The target is an ACB domain-containing protein from Leotiomyceta fungi, with this sequence: MVAQSAEFTKATEESKKLKSKPNNDQLLKLYALYKIGTGEDFSKATAPGMFDMTGKAKYNAWKAEVEKGTKPEDAQKEYVKFVEELKSSLGFNA

The binder is a 113-residue nanobody, numbered sequentially along its chain rather than by an antibody scheme. It starts as: EVQLVESGGGVVQPGGSLRLSCVASRITFSSHDFAWYRQTPGNQRDWLATIFSMGLELYADSVKGRFTVSRDNAKNTVYLQMNSLRPEDTALYYCRDDNTGYWGQGTLVTVSS

The site is mostly helical. The target's helices supply nonpolar and aromatic side chains (Leu27, Leu28, Leu30, Tyr31, Tyr34, Tyr79), polar ones (Ser15, Asn24, Thr54) and lysines (Lys16, Lys35, Lys58), while its loops add Lys21, Thr46 and Asp52. All structures and outcomes here are computed predictions, and real binding could differ.

Each round mutates the working design, meaning the best so far, and is judged against it. At first this is the starting nanobody, which has no reliable placement on the target.

## Round 1: M54N

The binder's Met54, in CDR2, becomes a shorter, polar asparagine. With the complex unsettled, the methionine has no known partners. The mutation is predicted to be harmful. The nanobody still finds no definite position, so contacts cannot explain the result.

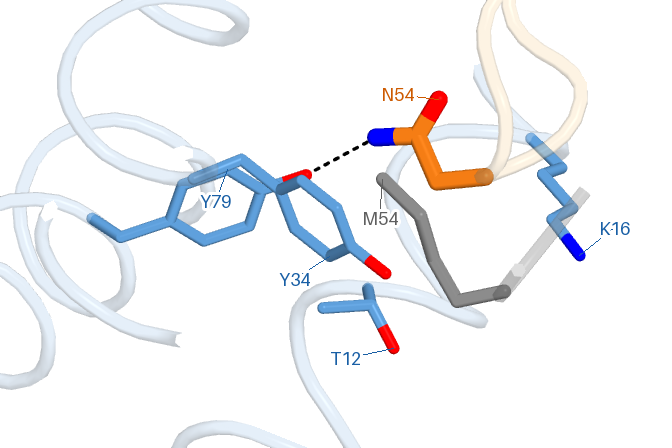
M54N near the target's Thr12, Lys16, Tyr34 and Tyr79, with the old side chain in gray, the new one in orange and target residues in blue. Each close-up shows one of several predicted models, with close polar atoms joined by dashes; the text counts only contacts that most of the models share.

## Round 2: L56N

The binder's Leu56, also in CDR2 and without established contacts, gives way to an amide of similar size. This is predicted to be harmful. Placement remains uncertain, leaving no structural explanation, and the starting sequence stays.

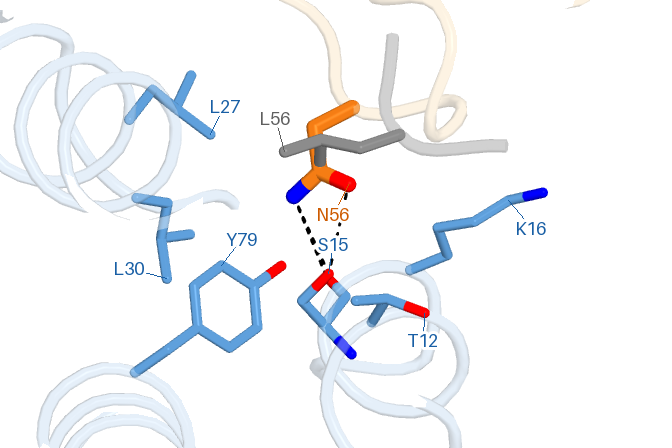
L56N with the target's Ser15, Lys16, Leu27 and Leu30.

## Round 3: L58F

An aromatic ring replaces the binder's Leu58, another CDR2 residue with no assignable partners. The change is predicted to be helpful. The nanobody now takes a definite position, with Phe58 against the target's Asn24, Leu27 and Thr54. Reaching farther than leucine may let it anchor the loop. L58F enters the working design.

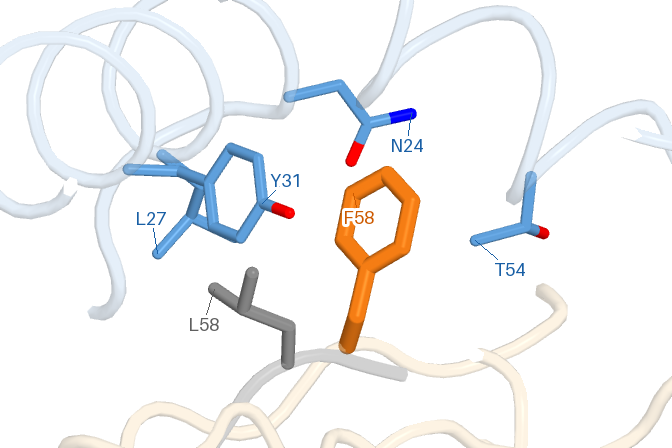
L58F with the target's Asn24, Leu27, Tyr31 and Thr54.

## Round 4: E57Q

The binder's Glu57, in CDR2, forms a salt bridge with the target's Lys21. Glutamine keeps its shape but removes its charge. The swap is predicted to be harmful, and the binding arrangement becomes uncertain again. Because little else differs between these side chains, the charge pair is probably what matters. Glu57 stays.

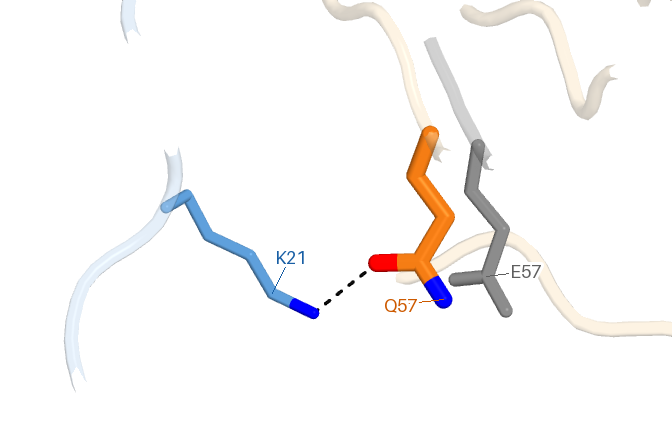
E57Q beside the target's Lys21.

## Round 5: M54V

The binder's Met54, now resting against the target's Tyr31 and Tyr34, becomes valine. The mutation is predicted to be harmful, and no dependable complex emerges. Valine is nonpolar too, but it is short and branched, and may be unable to follow methionine's path to the rings.

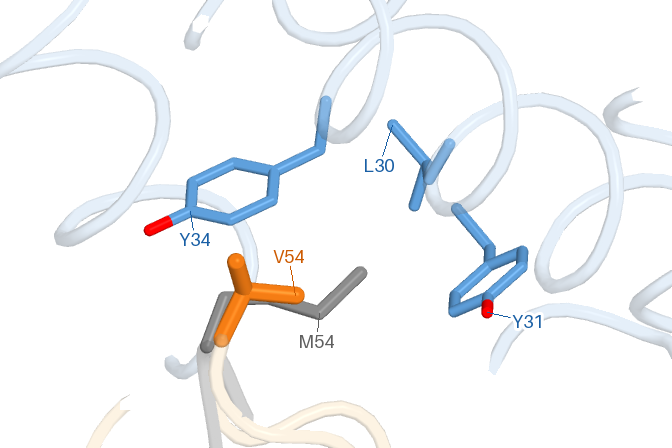
M54V laid onto the earlier design's pose, with the target's Leu30, Tyr31 and Tyr34.

## Round 6: F52R

Arginine replaces the binder's Phe52, a CDR2 residue that lies against the target's Tyr31 and Lys58. This is predicted to be very harmful. The nanobody loses its defined position. A likely cause is that the mutation both removes ring packing and brings a positive charge near a lysine.

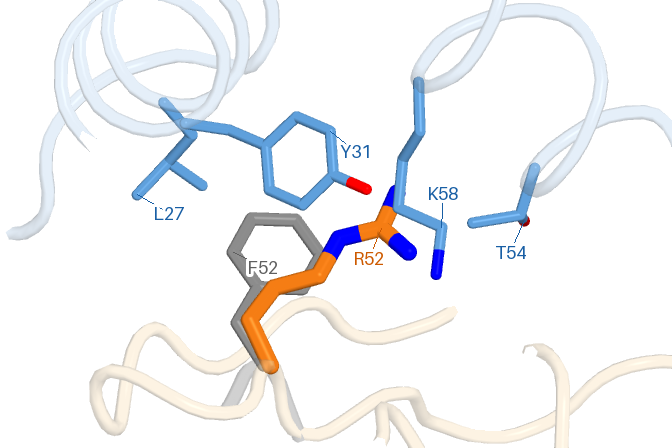
F52R laid onto the earlier design's pose, with the target's Leu27, Tyr31, Thr54 and Lys58.

## Round 7: F52Q and M54Y

The binder's Phe52, which touches the target's Tyr31 and Lys58, becomes glutamine. Its Met54, which touches the target's Tyr31 and Tyr34, becomes tyrosine. Together they are predicted to be strongly harmful, and the placement is no longer trustworthy. Both contacts with Tyr31 are altered at once, so the blame cannot be divided. Neither mutation is kept.

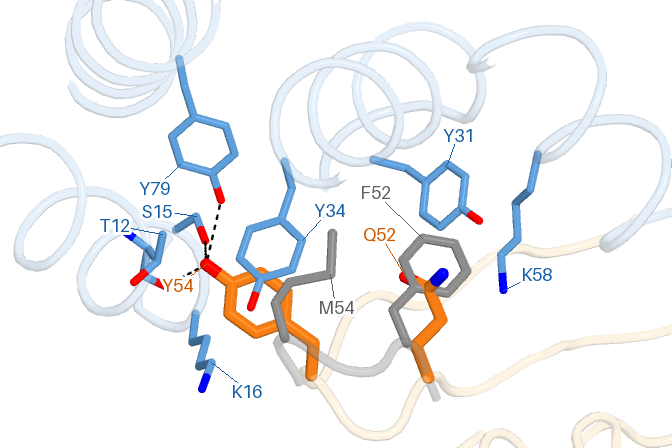
F52Q and M54Y with the target's Tyr31, Tyr34, Lys58 and Tyr79.

## Round 8: F52W

Tryptophan puts a larger ring system where the binder's Phe52 meets the target's Tyr31 and Lys58. The substitution is predicted to be harmful, though less so than arginine. Again no clear complex forms. Aromatic character alone seems insufficient, perhaps because the space suits a single ring.

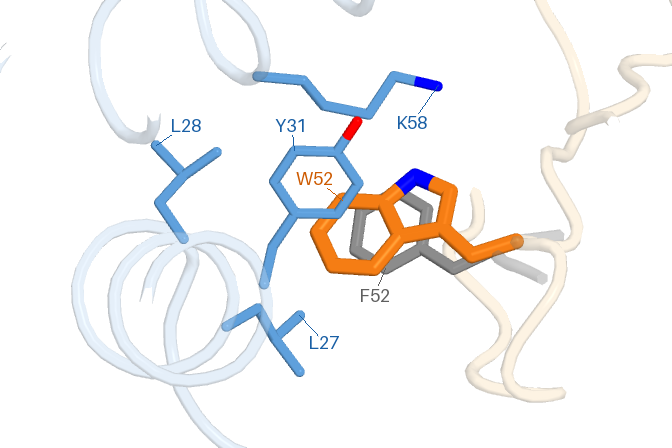
F52W with the target's Leu27, Leu28, Tyr31 and Lys58.

## Round 9: M54F

Phenylalanine takes the place of the binder's Met54 against the target's Tyr31 and Tyr34. It is predicted to be harmful, leaving the nanobody's position in doubt. Aromatic rings often pack well together, but a rigid one may not fit where a flexible chain does. The working design still carries only L58F.

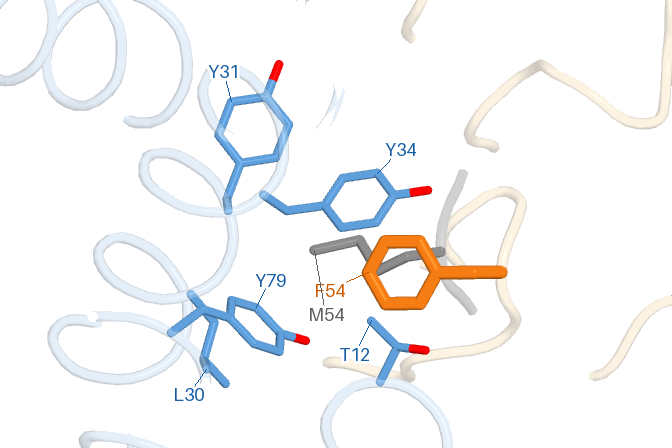
M54F with the target's Leu30, Tyr31, Tyr34 and Tyr79.

## Round 10: Y59N and G101L

The binder's Tyr59 in CDR2 becomes asparagine, and its Gly101 in CDR3 becomes leucine. Neither old residue touches the target consistently. The pair is predicted to be very helpful.

Asn59 forms a hydrogen bond with the target's Lys21, and Leu101 grazes the target's Asp52. That aspartate loses a hydrogen bond from the binder's Tyr37, but it also no longer sits close to the binder's negatively charged Asp98. The new bond and the eased repulsion may both contribute, though neither mutation can be credited alone. Both join the working design.

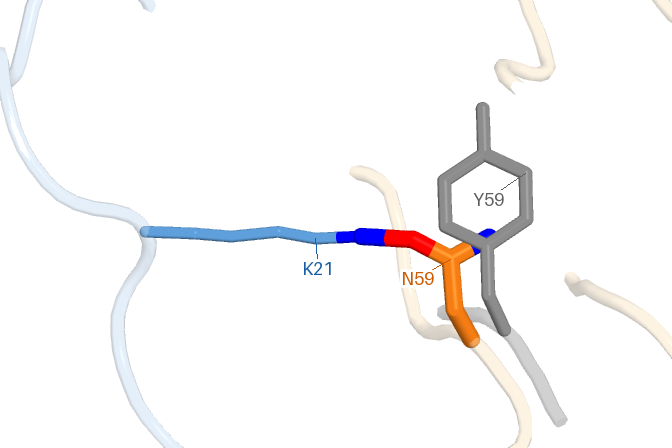
Y59N beside the target's Lys21.

## Round 11: M54N

Asparagine is tried again at the binder's Met54, which in the updated complex contacts the target's Thr12 and Tyr34. The mutation is predicted to be harmful. Asn54 keeps the Tyr34 contact, loses Thr12 and hydrogen-bonds to the target's Tyr79, while the binder's Asp33 gains a hydrogen bond to the target's Tyr31. These bonds apparently do not make up for losing a long nonpolar chain, a reminder that polar groups must give up water to pair at an interface.

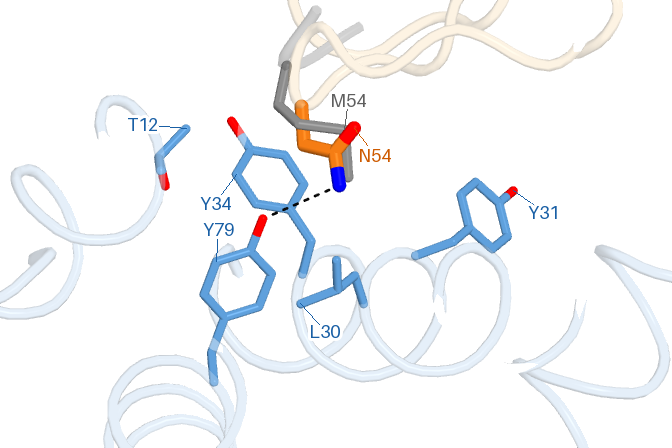
M54N with the target's Thr12, Tyr31, Tyr34 and Tyr79.

## Round 12: F58Y and D98R

The binder's Phe58, lying against the target's Asn24 and Leu27, gains a hydroxyl. In CDR3, its Asp98, which forms a salt bridge with the target's Lys58, becomes arginine. The combination is predicted to be severely harmful, and the complex loses definition. Turning an attraction into a repulsion is a plausible cause, but the tyrosine's share is unknown. Both are dropped.

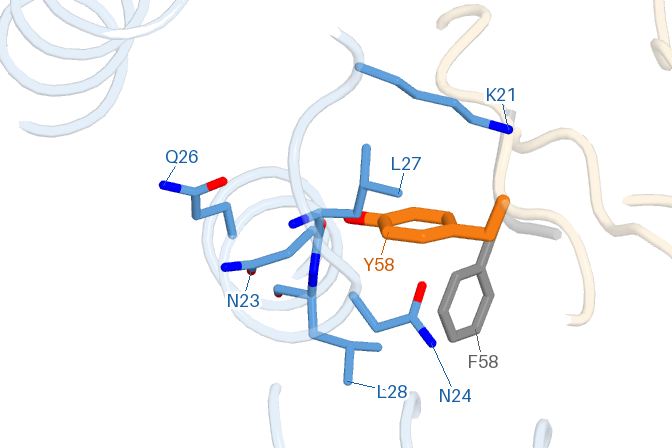
F58Y laid onto the earlier design's pose, with the target's Lys21, Asn24, Leu27 and Leu28.

## Round 13: F58M

Methionine replaces the binder's Phe58 at its contact with the target's Asn24 and Leu27. The change is predicted to be helpful. Met58 keeps both partners and adds the target's Leu28. Elsewhere, the binder's Asp33 now presses against the target's Lys58, and its Leu101 against the target's Thr46. Methionine may combine more reach than leucine with more flexibility than phenylalanine, letting the surfaces settle together. The working design takes on F58M.

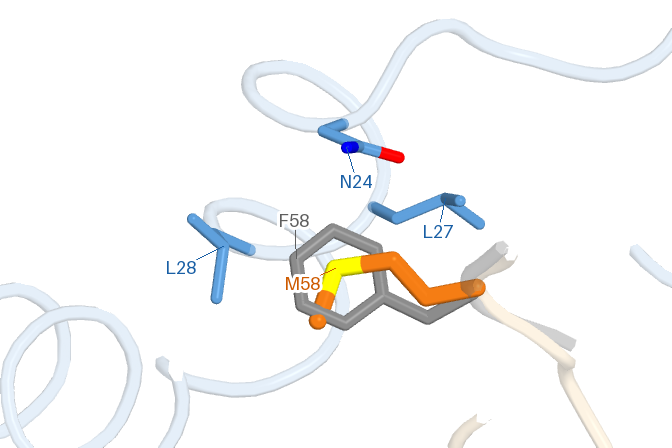
F58M with the target's Asn24, Leu27 and Leu28.

## Round 14: N99D

The binder's Asn99, in CDR3, makes a backbone hydrogen bond with the target's Thr46. Aspartate adds a negative charge at nearly the same size. The mutation is predicted to be harmless, with no real gain either. Asp99 only brushes the target's Lys35 and Thr46, and no salt bridge forms. A weak attraction to the lysine might offset the lost hydrogen bond. Asn99 is retained.

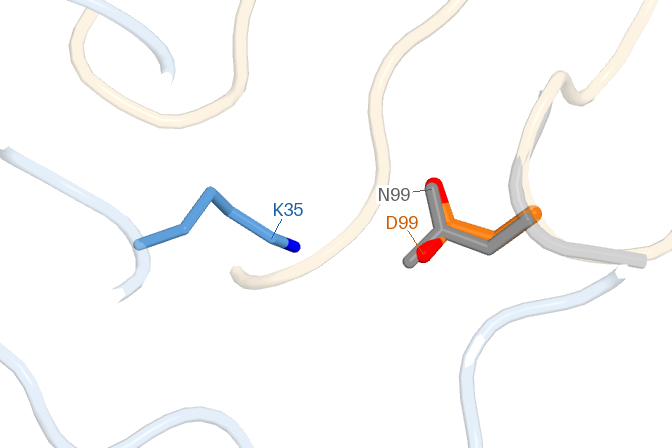
N99D near the target's Lys35.

## Round 15: R96K

Lysine replaces the binder's Arg96, the CDR3 residue that forms a salt bridge with the target's Asp52. This is predicted to be harmful. Yet Lys96 keeps the bridge, and the binder's Tyr37 regains its hydrogen bond to the same aspartate, so the contacts do not explain the loss. Arginine's broad, flat charged group may simply engage a carboxylate better. Arg96 stays.

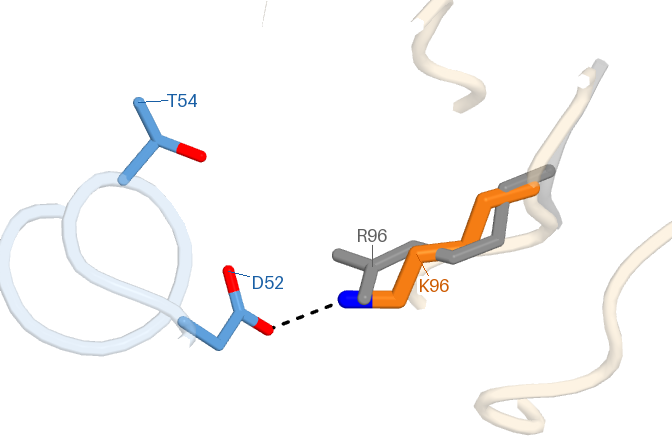
R96K with the target's Asp52 and Thr54.

## Round 16: L56F

The binder's Leu56, nestled among the target's Ser15, Lys16, Leu27 and Leu30, becomes phenylalanine. The mutation is predicted to be highly harmful. Phe56 keeps three of those partners but loses Lys16. The packing of the binder's Asp33 against the target's Lys58, and of its Leu101 against the target's Thr46, also disappears. The ring may be too bulky for this hollow and shift the whole nanobody. Leu56 stays.

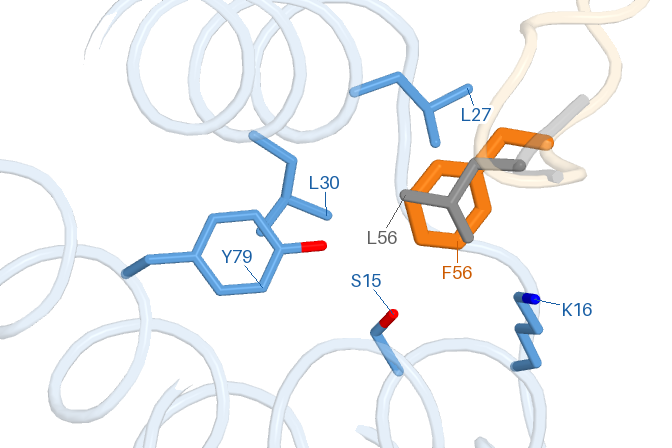
L56F with the target's Ser15, Lys16, Leu27, Leu30 and Tyr79.

## The final design

The best design is the one from round 13, carrying L58M, Y59N and G101L: EVQLVESGGGVVQPGGSLRLSCVASRITFSSHDFAWYRQTPGNQRDWLATIFSMGLEMNADSVKGRFTVSRDNAKNTVYLQMNSLRPEDTALYYCRDDNTLYWGQGTLVTVSS

It is predicted to be far better than the start, and its interface is modelled with confidence.

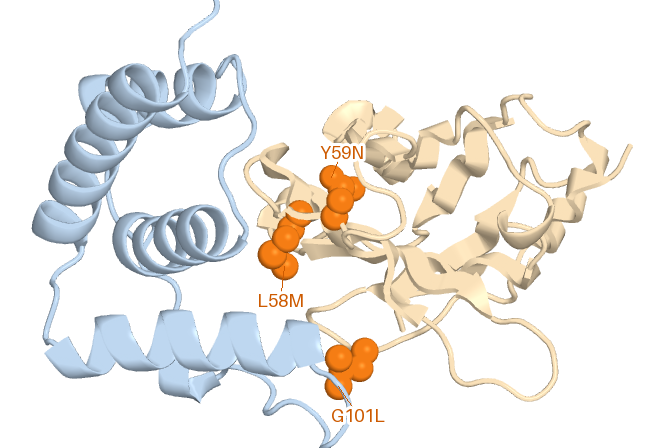
The whole final complex, with the target in pale blue, the binder in pale orange and side chains that differ from the start as orange spheres.

## What this target wants

The predictions favor a nonpolar CDR2 surface fitted closely to the target's helices. The binder needs a single aromatic ring at 52, against the target's Tyr31 and Lys58, and a flexible methionine at 54, against Tyr34. They also favor leucine at binder position 56, among the target's Ser15, Lys16, Leu27 and Leu30, and methionine at 58, across Asn24, Leu27 and Leu28. The framework's Trp47 adds contact with the target's Thr54, although it was never varied.

Around this core, the predictions favor complementary charges and hydrogen bonds. The binder's Glu57 and Asn59 hold the target's Lys21, its Asp33 and Asp98 pair with the target's Lys58, and its Arg96 pairs with the target's Asp52. The binder's Asn99 and Leu101 meet the target's Thr46, with position 99 also tolerating aspartate. Asn59 and Leu101 are supported only as a pair.

The predictions advise against bulkier rings at binder positions 52, 54 and 56, polar replacements in that core, and a short branched chain at 54. They also disfavor neutralizing Glu57, exchanging Arg96 for lysine and, probably, placing positive charge near the target's Lys58.